Side-chain variants of a minibinder against a Celeribacter chemoreceptor zinc-binding domain-containing protein

Target sequence: MREILGKDGDSRLRDAICGHVDWLRKFQVCIEKGALDRSAHDISCHNKCDFGKWLETLAVDPSDPTLQKFGIIDGLHRRFHSQAGDIAHKIEAGLQQEAQEAFSSKSFRRMTHSLVLNLHDWRQDFKASMTPGDSL

Starting sequence of the 63-residue minibinder: SVKEAIERNGPNGWLVVFTIFVARLFELDENGGSEEATQKTVDLIRINSEGVPSEYYEVYKKL

The site lay on helices of the target, a chemoreceptor zinc-binding domain-containing protein from Celeribacter. It combined nonpolar residues (I17, V21, L24, F103, V116, L117) with polar Q28 and H113 and many basic side chains, including R14, K106, R109, R110, R123 and K127. The starting binder met this surface through its second and third helices.

All structures and effects reported here came from a structural model and, although plausible, remain untested predictions. Each trial made one mutation in the template, meaning the best binder so far, and was compared with it.

1. Mutation of N to S at position 48 left predicted binding unchanged. This helix 3 residue hydrogen-bonded to target H113, and the shorter serine preserved the bond. New links from binder S49 and E50 to target R109 and K106, respectively, brought no net benefit, so the starting design remained the template.

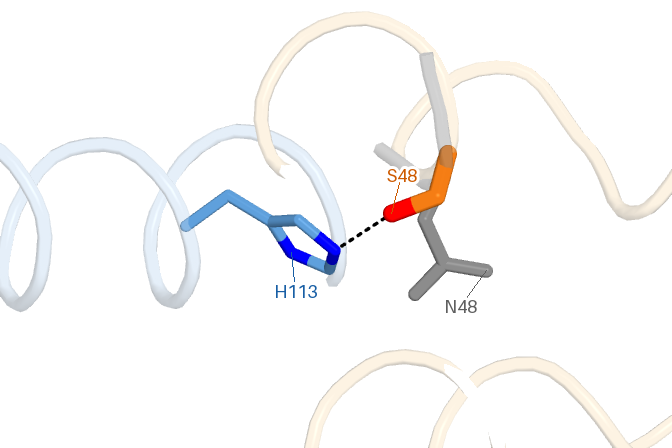
N to S at position 48 beside target H113, with the old side chain gray, the new one orange and target residues blue. Throughout, dashed lines are the polar contacts of just the one model drawn; the text counts only contacts that most of the models share.

2. With F to Q at position 18, predicted affinity decreased. The phenylalanine on helix 2 had rested against target V21, L24, T112, H113 and V116. The variant could not be placed reliably on the target, so its contacts were unknown, but a polar amide probably suited this largely nonpolar patch poorly. The mutation was dropped.

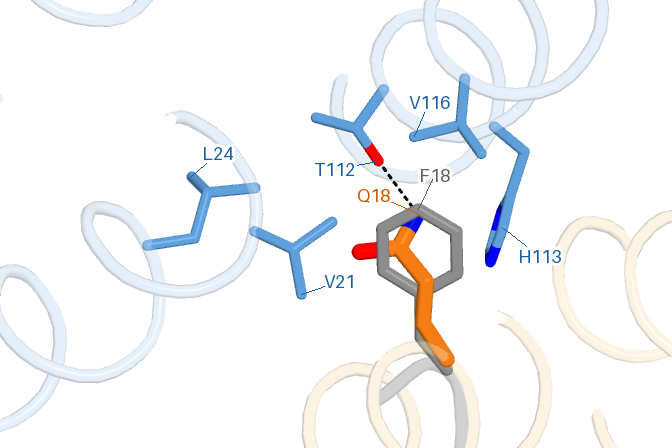
F to Q at position 18, with target V21, L24, T112, H113 and V116.

3. Changing E to L at position 50 left predicted affinity about the same. The glutamate on helix 3 had formed a salt bridge with target R110, whereas leucine found no lasting partner. That bridge therefore appeared dispensable, although E50 stayed in the template.

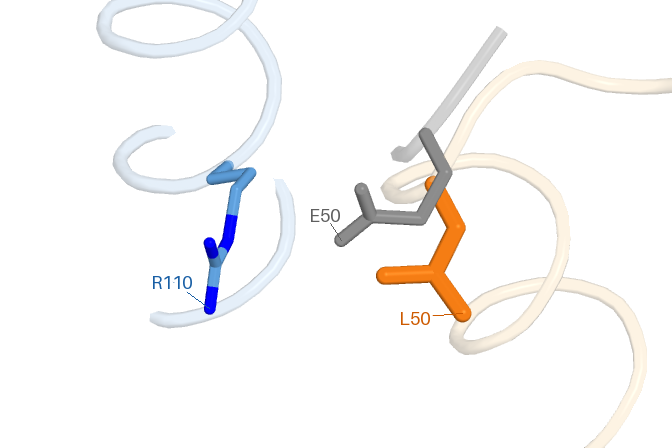
E to L at position 50, with target R110.

4. The variant with N to H at position 48 was predicted to bind about as well as the template. Histidine lay against target H113 instead of hydrogen-bonding to it. Together with the serine result, this suggested a tolerant position, and N48 was kept.

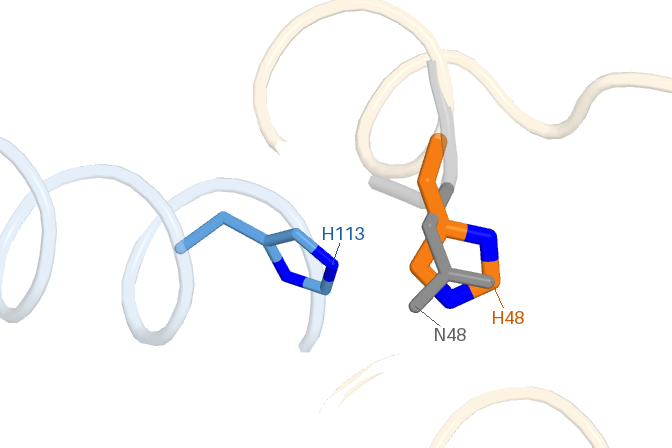
N to H at position 48, with target H113.

5. After F to H at position 18, the modelled interaction became weaker. Histidine hydrogen-bonded to target H113 and still touched V116, but lost the contacts with V21, L24 and T112. As with glutamine, added polarity was the likely cost, and the new bond evidently did not repay it. The mutation was rejected.

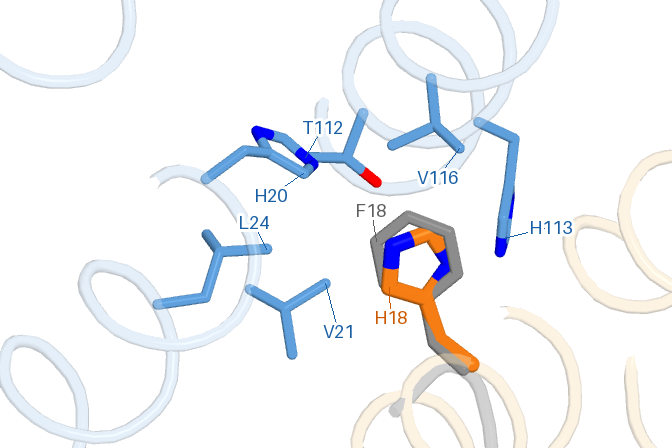
F to H at position 18, with target H20, V21, L24, T112, H113 and V116.

6. With S to A at position 49, predicted affinity increased. Both residues sat on helix 3 against target R110 and H113. Elsewhere, binder V42 reached target L117, and the backbone of binder N48 bonded to target R109. Alanine favors helices and has no hydroxyl to desolvate, which may have helped this segment settle. The variant became the template.

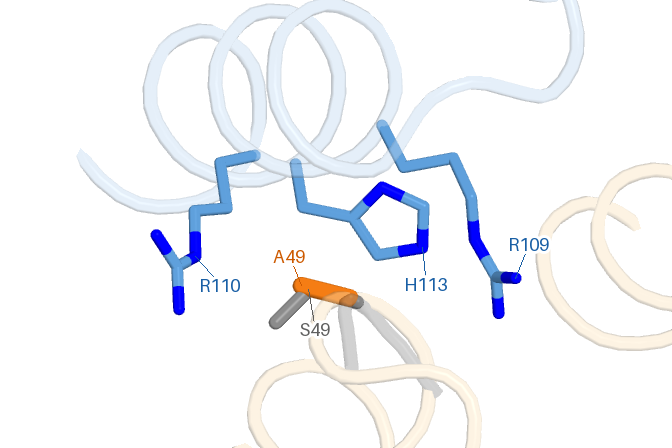
S to A at position 49, with target R109, R110 and H113.

7. Mutating F to L at position 18 improved predicted binding. Leucine retained only target H113 and V116 from the ring's partners, and some contacts elsewhere also disappeared. However, binder W14 gained target F108 and T112, and binder L15 reached target Q28. A smaller side chain that remained nonpolar, unlike glutamine or histidine, may have let these neighbors fit more closely. L18 was carried forward with A49.

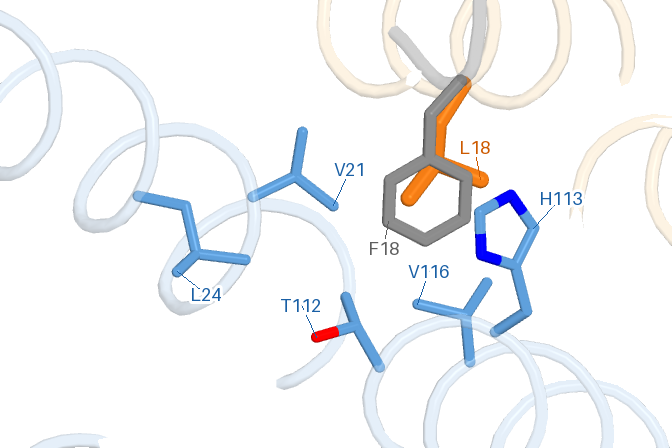
F to L at position 18, with target V21, L24, T112, H113 and V116.

8. Predicted affinity was much higher after V to E at position 52. Valine in this loop had made no persistent contact with the target, whereas glutamate formed a salt bridge with target K106. Binder Y56 also engaged target R109 and binder N9 bonded to target Q28, while hydrogen bonds to target S104 were lost. Pairing an acid with this basic region probably contributed, along with the wider rearrangement. E52 joined the template.

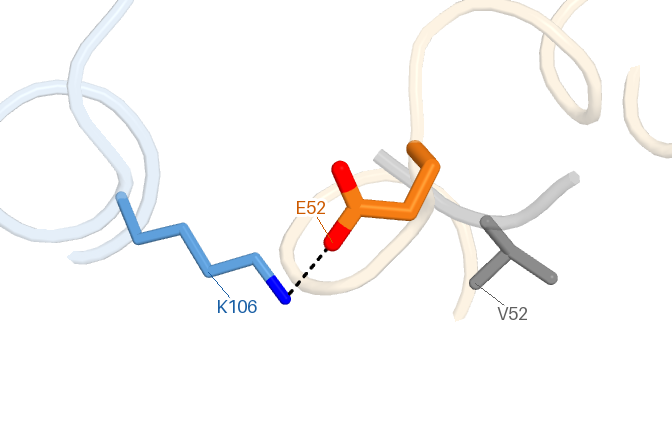
V to E at position 52, with target K106 and the old binder superimposed on the new pose.

9. Exchanging T for I at position 19 made no appreciable difference to predicted binding. Isoleucine on helix 2 stayed against target V21 and R25 but could not reproduce threonine's hydrogen bond to R25. Either that bond mattered little or the extra nonpolar surface offset its loss. T19 was retained.

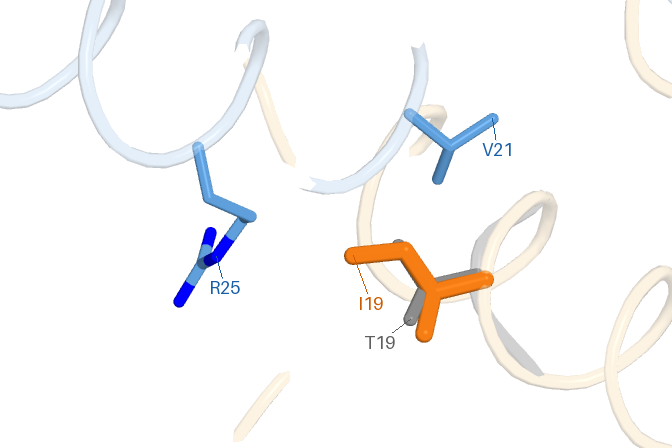
T to I at position 19, with target V21 and R25.

10. With E to I at position 30, the modelled interaction was about as strong as before. The salt bridge from helix 2 to target R14 vanished, and isoleucine made no stable contact in its place. This ion pair seemed to add little, and the template stood.

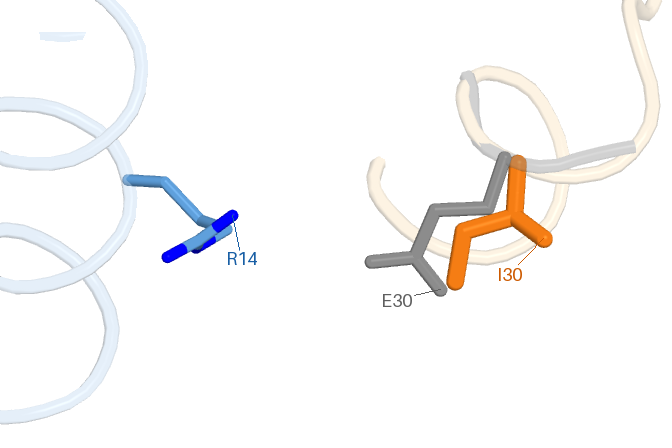
E to I at position 30, with target R14.

11. Mutation of L to D at position 15 greatly reduced predicted binding. Leucine on helix 2 had nestled among target L24, R25 and F103, of which aspartate kept only F103. Binder N9 and N12 also lost their hold on target Q28. Placing a short, charged side chain against nonpolar groups was the probable penalty, and L15 was kept.

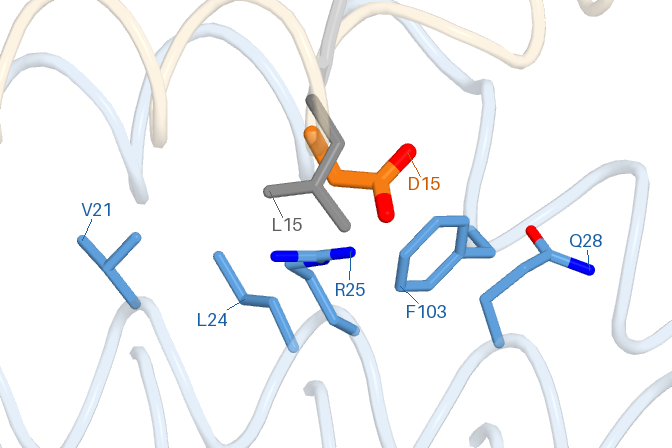
L to D at position 15, with target V21, L24, R25, Q28 and F103.

12. Predicted affinity held steady after R to V at position 46. Arginine on helix 3 had leaned on target L117, which valine only grazed. Other contacts shifted, notably around binder D29, without net effect. The long side chain seemed unnecessary, but the mutation was not adopted.

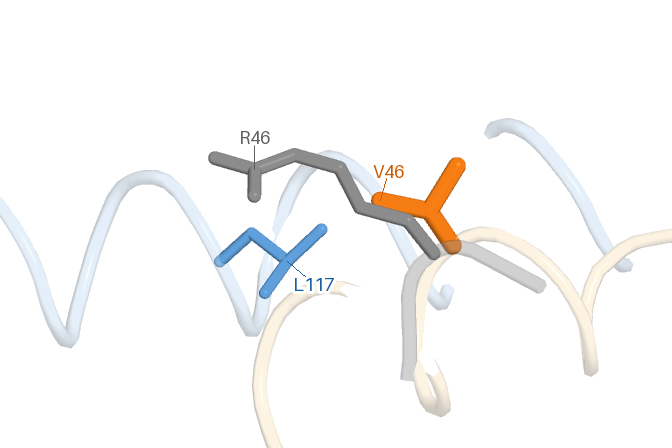
R to V at position 46, with target L117.

13. Changing E to D at position 50 left predicted binding essentially unchanged. Aspartate preserved the salt bridge with target R110, although the backbone hydrogen bond to target K106 was lost. This agreed with the tolerance of leucine in trial 3, and E50 remained.

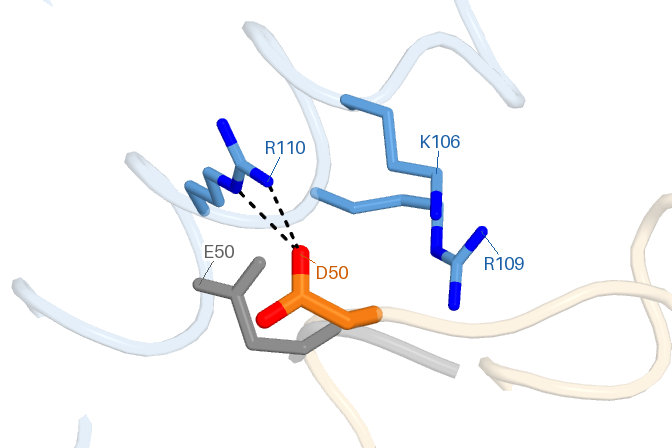
E to D at position 50, with target K106, R109 and R110.

14. The variant with L to Y at position 15 was predicted to bind far worse. Tyrosine maintained contact with target L24, R25 and F103 and added Q28. Yet binder N9 lost its bond to target Q28, and binder N12 shifted from target Q28 and F103 to Q100 and S104. The bulky ring may have displaced these neighbors, and the variant was discarded.

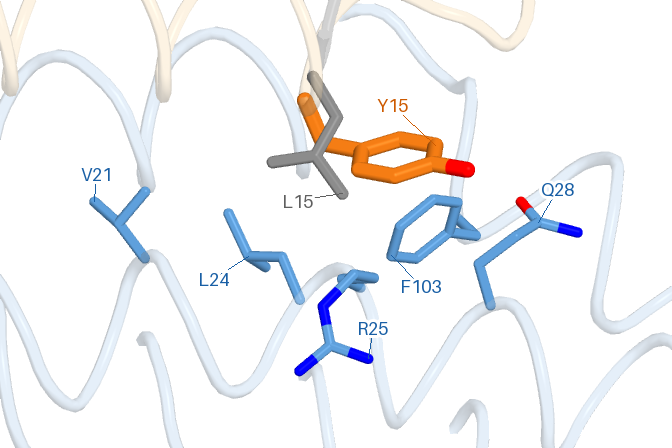
L to Y at position 15, with target V21, L24, R25, Q28 and F103.

15. With N to R at position 12, predicted affinity decreased sharply. Asparagine on helix 2 had fitted against target Q28 and F103. Arginine kept Q28 and formed a salt bridge with target E32, but left F103, and the bond from binder N9 to target Q28 broke again. Disturbing this compact arrangement apparently outweighed the new ion pair, so N12 stayed.

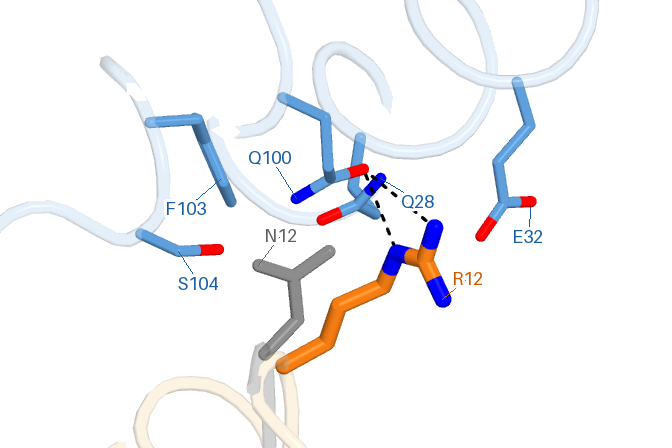
N to R at position 12, with target Q28, E32, Q100, F103 and S104.

16. Mutating N to Q at position 9 had little effect on the modelled interaction. Either amide hydrogen-bonded from helix 1 to target Q28, suggesting that the extra length was readily accommodated. The template was left as it was.

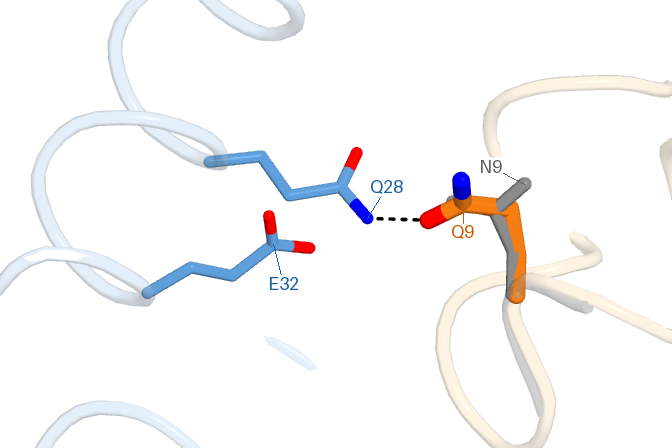
N to Q at position 9, with target Q28 and E32.

The best design overall was that of trial 8, combining S to A at position 49, F to L at position 18 and V to E at position 52. Its interface was modelled with confidence, and its predicted affinity was far higher than that of the starting binder.

Final sequence: SVKEAIERNGPNGWLVVLTIFVARLFELDENGGSEEATQKTVDLIRINAEGEPSEYYEVYKKL

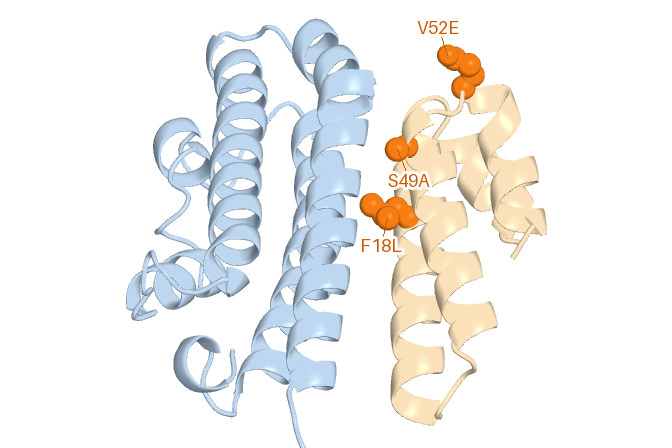
The final complex, with the target pale blue, the binder pale orange and side chains differing from the start as orange spheres.

Against this target, the predictions favored a nonpolar face on binder helix 2, with leucine at positions 15 and 18 meeting target L24, F103, H113 and V116. They also favored small, nonpolar alanine at position 49 beside target H113, and glutamate at position 52 within reach of target K106. Binder W14, F26 and D29 supplied further contacts but were never varied. Amides at binder positions 9 and 12 appeared worth preserving, since every large predicted loss broke the bond from N9 to target Q28, although no trial isolated its contribution.

The substitutions to avoid, according to the predictions, were polar residues at binder position 18, a charge or bulky ring at 15, and a long basic side chain at 12. Positions 19, 30, 46, 48 and 50 tolerated the replacements tried. Overall, the size and polarity of a side chain in its setting seemed a better guide to predicted affinity than how many target residues it touched.